The binder covers a surface of the target made of helical turns, the loop between them, and a neighboring loop and strand. The target is a DUF4258 domain-containing protein from Methanomicrobia, and the binder is a nanobody. Structures and binding outcomes alike are computed, not measured in the laboratory.

Target sequence: MSNKIKVIITRHAVERLFERRPTWYRKISGEIVANIIVNVIRSGKCLERKKRRGDDEEVSMRFSTSKYTICCTKVNDDTLIVTTIMNTKGMTEEYKMAIKLYSIESPYRGVTFIVSNPAKEIERWMREWAQRDMEKQAVLER

Starting nanobody: EVQLVESGGGLVQAGGSLRLSCVASGITVSKSLLAWYRQPPGNERDWVATILGGVTDYADSVKGRFTVSRDNAKNTLYLQMNSLEPEDTATYYCWDFDNEIWGQGTLVTVSS

Co-folded model of the target and the binder:
Amino acid sequence: MSNKIKVIITRHAVERLFERRPTWYRKISGEIVANIIVNVIRSGKCLERKKRRGDDEEVSMRFSTSKYTICCTKVNDDTLIVTTIMNTKGMTEEYKMAIKLYSIESPYRGVTFIVSNPAKEIERWMREWAQRDMEKQAVLER
Amino acid sequence: EVQLVESGGGLVQAGGSLRLSCVASGITVSKSLLAWYRQPPGNERDWVATILGGVTDYADSVKGRFTVSRDNAKNTLYLQMNSLEPEDTATYYCWDFDNEIWGQGTLVTVSS
């Protein structure tokens, strides 16, 4: 097993980050967005869930710091897909209790993360999200 | 309780240099998403630079002249300002994105 973990960030995760933080647009780069995400995976409290789909086993993981909760699918021992980002404050009381009772320290504390997305791809998603948000706000104001 | 305290502002001649400090408590600077902003007299606060870990980003107006750095042992963020121009005159603030906390600011005046 490598001490290197590949992280694949989805467009949905990026859009969720900015939906609650629209004023951050143009003040953080795609590289900083990636760093926000990997820092939560590195240092967050971890809950792992295994789900059966026929003969296959899907492994999902949630990483929570005081500010962010990140949902990942574990593709294999070396690869995570970041499916969404949520505010930890908005999580249910059941989730907060599960973290308190059952979470472990992140198994990725000592690994090197390789974000497969180029920063330019993340920034394109940010621009596209911002364009839609501007159009949405203009409609609501009319 | 999160606190940010800026210092190092003052009067400087155009073309000069100045280093601002932001001492943090209640957060760990090396793990925090932080920024420098500035507010020129009579204007809104303008974004200057953002840092998370070893990654920094700068507003176009200061790129190449200003550098953000940190001292983790002192839990302090720095803004090194070189080649200062009168338009850099402003009160400079630290900002913590996640906690939404400003420092009290430090005034920089650049004379021509």

Numbering runs sequentially along each chain, not by an antibody scheme. The surface comprises the target's helical Trp24, Glu31, Ile32, Asn35, Ile36 and Asn39, the loop from Arg26 to Ser29, and Lys67 and Tyr68. Every replacement is made in the binder and compared with the baseline, the best design so far.

## Round 1: position 52

Tyrosine in place of Leu52, in CDR2, is predicted to weaken binding. The ring keeps leucine's contacts with the target's Asn35 and Ile36 and reaches Asn39, but leaves Ile32. Despite new contacts elsewhere, binder Asp98 also stops packing against target Tyr68. These losses may outweigh the gains, and leucine stays.

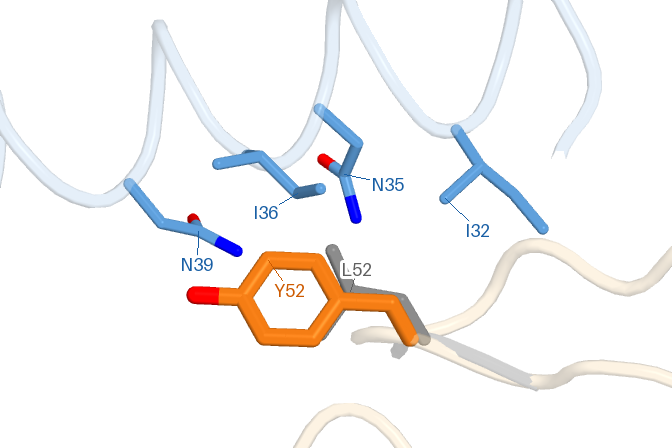
Tyrosine in place of Leu52 beside target Ile32, Asn35, Ile36 and Asn39, with the old side chain gray, the new one orange and the target blue. Each close-up shows one of several predicted models, with close polar atoms joined by dashes; the description keeps to bonds found in a majority of the models.

## Round 2: position 33

If glutamine is introduced in place of Leu33, in CDR1, the computed verdict is severe impairment. Leucine lies against the target's Trp24 and Ile28, whereas the variant has no reliable pose. A polar amide probably suits this hydrophobic patch poorly, and the baseline stands.

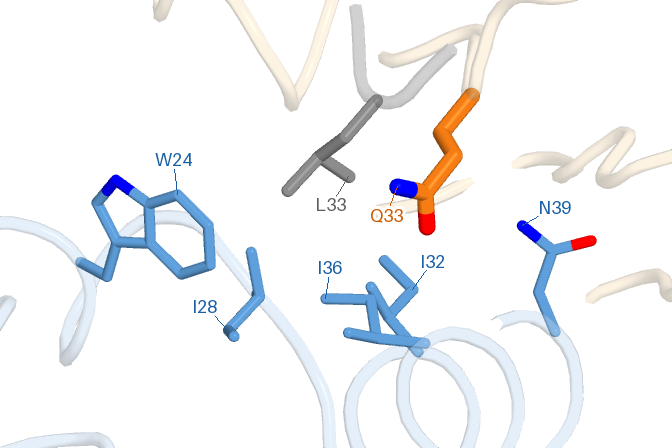
Glutamine in place of Leu33, with target Trp24 and Ile28.

## Round 3: positions 55, 57 and 98

According to the prediction, isoleucine in place of Val55, glutamine in place of Asp57 and glutamate in place of Asp98 make the binder better at holding the target. In CDR2, Ile55 adds target Asn35 to its contacts with Glu31 and Ile32, while Gln57 adds Ile28 and a hydrogen bond to the Ser29 backbone. In CDR3, Glu98 keeps its hydrogen bond to target Tyr68 and reaches Trp24. Greater reach may explain the gain, though no single replacement can be credited. All three enter the baseline.

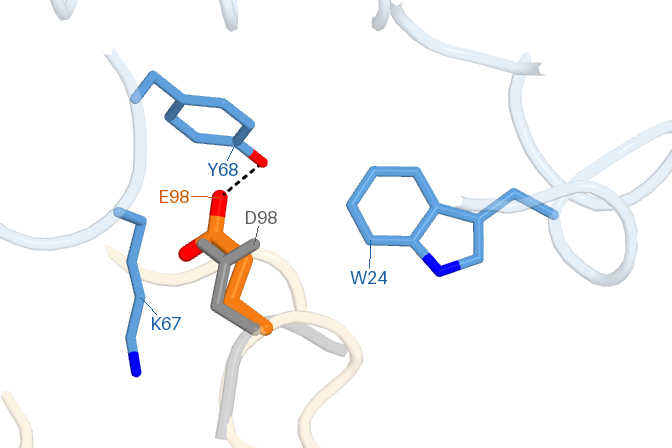
Glutamate in place of Asp98, with target Trp24, Lys67 and Tyr68.

## Round 4: positions 55, 57 and 100

Valine in place of Ile55, asparagine in place of Gln57 and aspartate in place of Glu100 have a strongly unfavorable predicted effect. No dependable complex emerges. Shortening residues 55 and 57 could withdraw them from the target's helix and loop, but the starting design tolerated short residues at both, and Glu100 had no steady contact. The cause remains unclear, and the set is dropped.

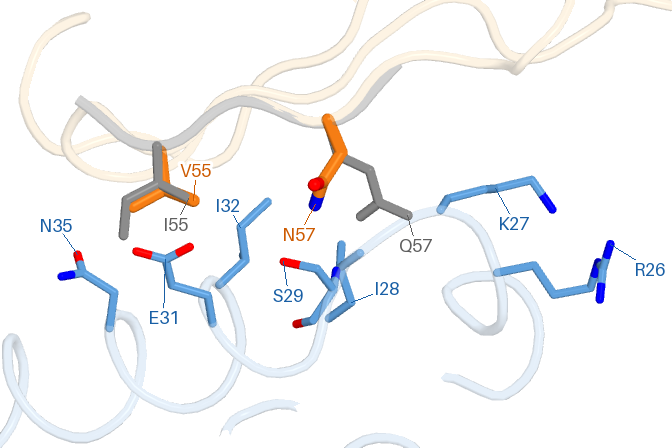
Valine in place of Ile55 and asparagine in place of Gln57, laid onto the earlier pose near target Ile28, Ser29, Ile32 and Asn35.

## Round 5: positions 55, 97 and 98

Leucine in place of Ile55, tryptophan in place of Phe97 and glutamine in place of Glu98 are expected to weaken binding greatly. The pose becomes uncertain. Tryptophan may be too large where Phe97 meets the target's Trp24 and Lys27, and glutamine removes a negative charge near Lys67. These possibilities cannot be separated, and none of the replacements is kept.

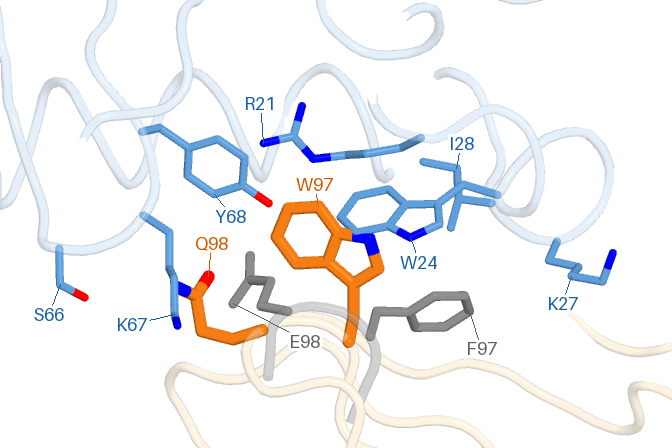
Tryptophan in place of Phe97 and glutamine in place of Glu98, laid onto the earlier pose near target Trp24, Lys27, Lys67 and Tyr68.

## Round 6: positions 33, 52 and 99

With serine in place of Leu33, phenylalanine in place of Leu52 and aspartate in place of Asn99, the modelled verdict is severe impairment. The binder sits differently: Ser33 hydrogen-bonds to target Asn39, Phe52 moves to Ser43 and Arg109, and Asp99 only grazes Lys67. Losing leucine's hold on Trp24 and Ile28 is a plausible cause, though not isolated here. The baseline is unchanged.

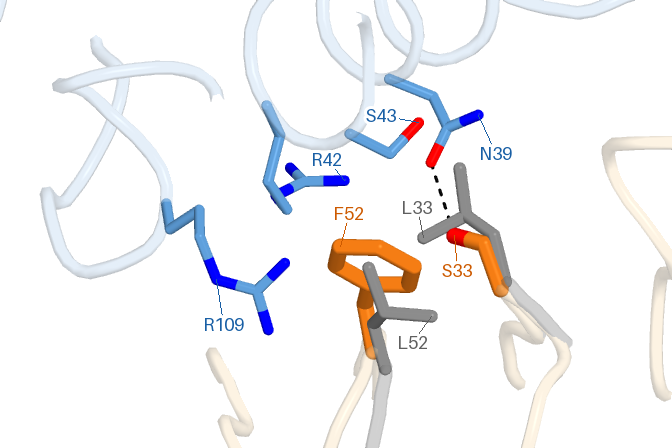
Serine in place of Leu33 and phenylalanine in place of Leu52, with the old binder laid onto the new pose near target Asn39, Ser43 and Arg109.

## Round 7: positions 50, 55 and 97

The prediction for leucine in place of Thr50, proline in place of Ile55 and alanine in place of Phe97 is a much poorer hold on the target. No credible pose is found. Leucine lacks threonine's means of hydrogen-bonding to the target's Lys27 backbone, proline may distort CDR2, and alanine removes the ring against Trp24. Any could be responsible, and all are discarded.

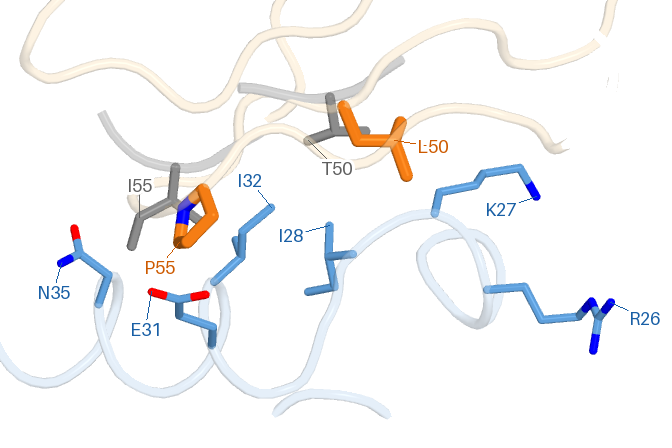
Leucine in place of Thr50 and proline in place of Ile55, laid onto the earlier pose near target Lys27, Glu31, Ile32 and Asn35.

## Round 8: position 52

Tyrosine in place of Leu52, now on the round 3 baseline, has a favorable predicted effect. This time the ring retains Ile32 alongside Asn35 and Ile36 on the target helix, and the residue hydrogen-bonds to Asn39. The intervening replacements may seat it differently than in round 1, so its value appears to depend on context. Tyr52 is carried forward.

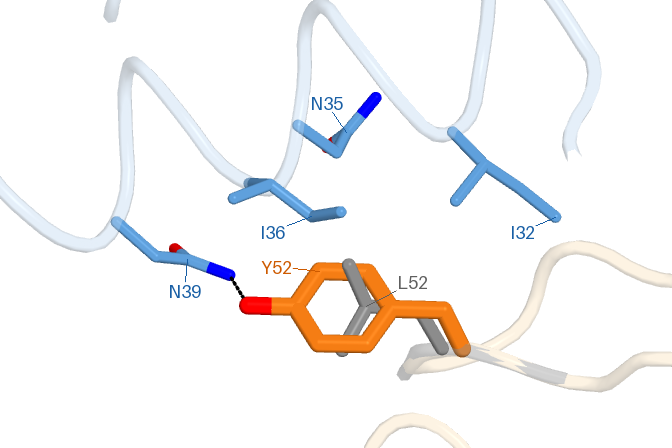
Tyrosine in place of Leu52, with target Ile32, Asn35, Ile36 and Asn39.

## Round 9: positions 28, 98 and 99

Aspartate in place of each of Thr28, Glu98 and Asn99 leaves predicted binding about as it is. Binder residue 28 still has no steady contact, and Asp98 retains the target's Trp24 and its hydrogen bond to Tyr68. Asp99 turns a hydrogen bond with target Lys67 into a salt bridge, yet the set brings no net gain and is not adopted.

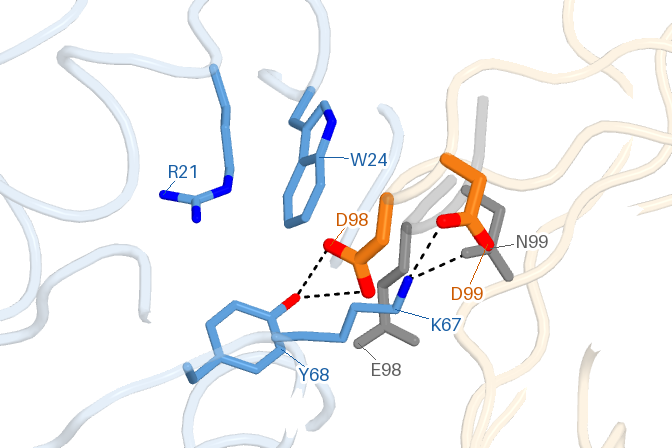
Aspartate in place of Glu98 and of Asn99, with target Trp24, Lys67 and Tyr68.

## Round 10: position 99

If tyrosine is introduced in place of Asn99, the computed verdict is essentially no change. Packing against the target's Lys67 takes over from the hydrogen bond. Lysine offers both a hydrocarbon stem and a charged tip, which may let it accept either partner. Asn99 remains.

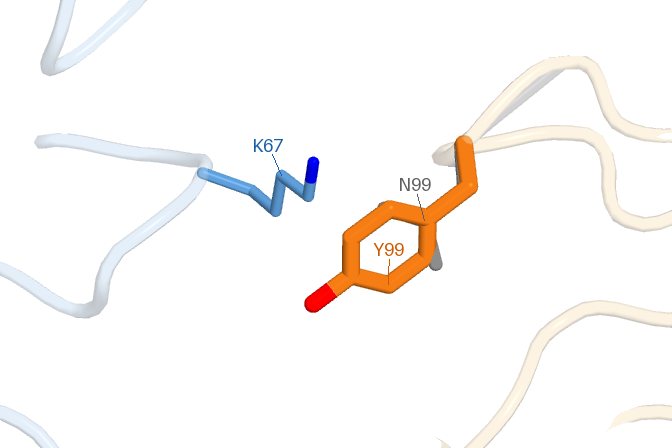
Tyrosine in place of Asn99, with target Lys67.

## Round 11: position 33

According to the prediction, glutamate in place of Leu33 makes the binder far worse at holding the target. As with glutamine, no trustworthy pose results. Burying a charge against the target's Trp24 and Ile28 is probably costly, and leucine is retained.

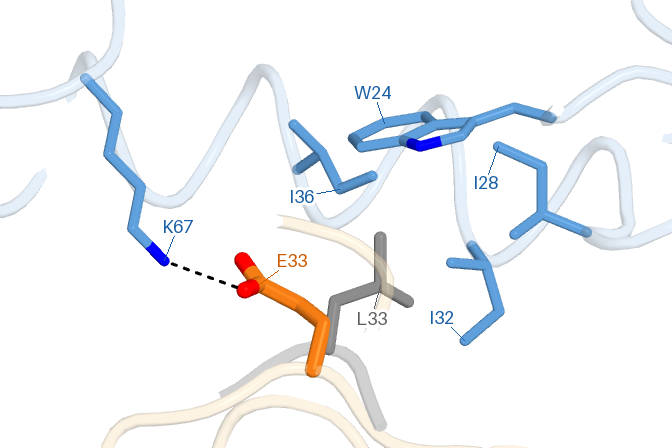
Glutamate in place of Leu33, with target Trp24 and Ile28.

## Round 12: position 52

Phenylalanine in place of Tyr52 has an unfavorable modelled effect. The ring still meets the target's Asn35, Ile36 and Asn39, but loses the Asn39 hydrogen bond and the Ile32 contact. Since the residues differ only by a hydroxyl, that group appears to help position the ring. Tyrosine stays.

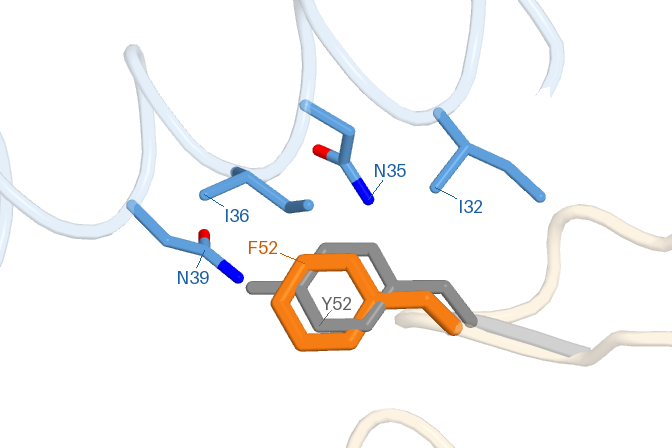
Phenylalanine in place of Tyr52, with target Ile32, Asn35, Ile36 and Asn39.

## Round 13: positions 31, 55 and 99

Threonine in place of Lys31, leucine in place of Ile55 and aspartate in place of Asn99 are predicted to strengthen binding. Binder residue 31 has no steady contact before or after, and Leu55 touches the same target residues as isoleucine. Asp99 forms a salt bridge with target Lys67, but did so without net benefit in round 9, so the contacts do not settle the cause. All three join the baseline.

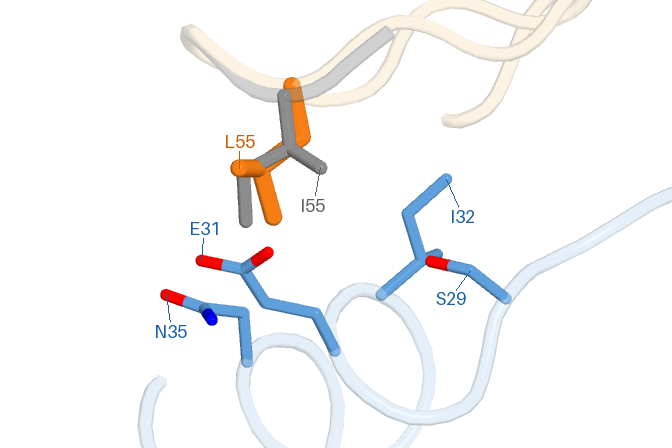
Leucine in place of Ile55, with target Glu31, Ile32 and Asn35.

## Round 14: position 97

With histidine in place of Phe97, the computed verdict is severe impairment. The smaller, more polar ring leaves the target's Trp24 and Lys27 for Ile28. Binder Glu98 gains a salt bridge with Lys67 but also loses Trp24, suggesting that charge pairing cannot make up for this packing. Phenylalanine is kept.

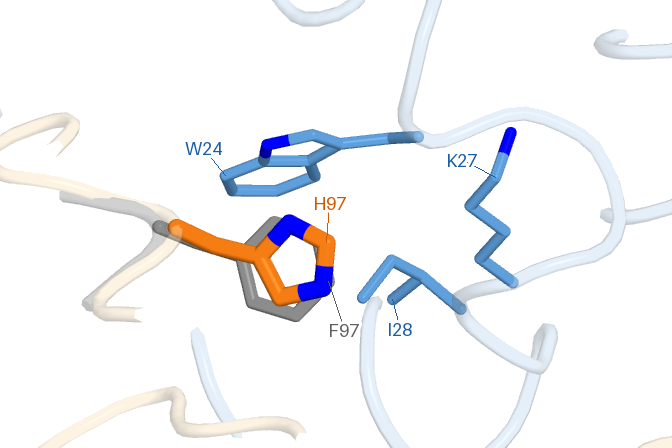
Histidine in place of Phe97, with target Trp24, Lys27 and Ile28.

## Round 15: positions 33, 55 and 97

Glutamine in place of Leu33, alanine in place of Leu55 and valine in place of Phe97 are expected to make the binder's hold far poorer. No convincing pose remains. The set strips hydrophobic bulk from residues facing the target's Trp24 and Ile32, although Gln33 alone was similarly damaging in round 2. The baseline stands.

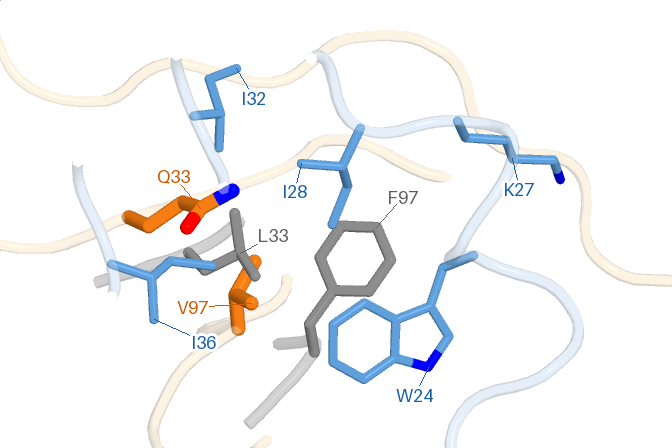
Glutamine in place of Leu33 and valine in place of Phe97, with target Trp24, Lys27 and Ile28.

## Round 16: position 50

Leucine in place of Thr50, in CDR2, has a strongly unfavorable predicted effect. Its hydrogen bond to the target's Lys27 backbone disappears, and leucine merely brushes Lys27, Ile28 and Ile32. Binder Gln57 takes up a bond to that backbone but loses its packing on Ile28 and Ser29. A small hydroxyl-bearing residue seems better suited here, and threonine stays.

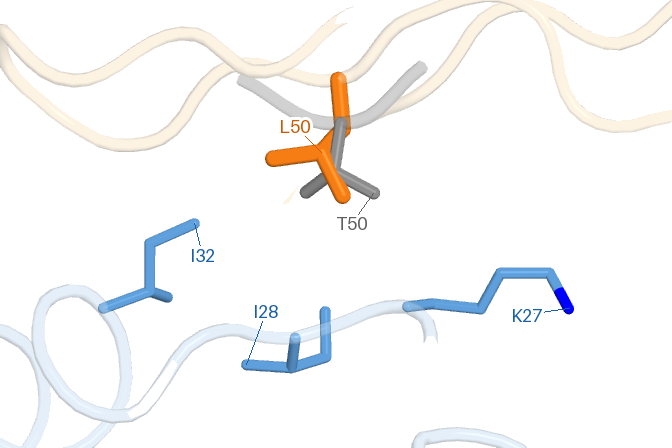
Leucine in place of Thr50, with target Lys27, Ile28 and Ile32.

## The resulting design

The best design is the round 13 baseline, with Thr31, Tyr52, Leu55, Gln57, Glu98 and Asp99 differing from the start. Its interface is confidently modelled, and its predicted binding is far better than the starting nanobody's.

Final sequence: EVQLVESGGGLVQAGGSLRLSCVASGITVSTSLLAWYRQPPGNERDWVATIYGGLTQYADSVKGRFTVSRDNAKNTLYLQMNSLEPEDTATYYCWDFEDEIWGQGTLVTVSS

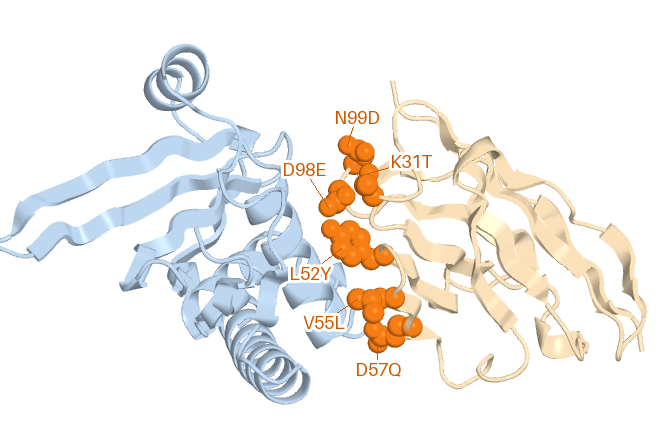
The final complex, with the target pale blue, the binder pale orange and side chains that differ from the start as orange spheres.

The predictions favor a hydrophobic center, with binder Leu33 and Phe97 against the target's Trp24, Ile28 and Lys27, and framework Tyr37 and Trp47 also flanking Lys27. Along the target's loop, they favor threonine at binder position 50, bonded to the Lys27 backbone, and are compatible with glutamine at 57, bonded to that of Ser29. On the helix, they favor tyrosine at 52, provided it reaches Asn39 while keeping Ile32, and accept isoleucine or leucine at 55.

The edge near target Lys67 and Tyr68 appears more permissive, accepting either acidic residue at binder position 98 and asparagine, aspartate or tyrosine at 99. The predictions argue against polar or charged residues at 33, histidine at 97, leucine at 50 and removal of the hydroxyl from Tyr52.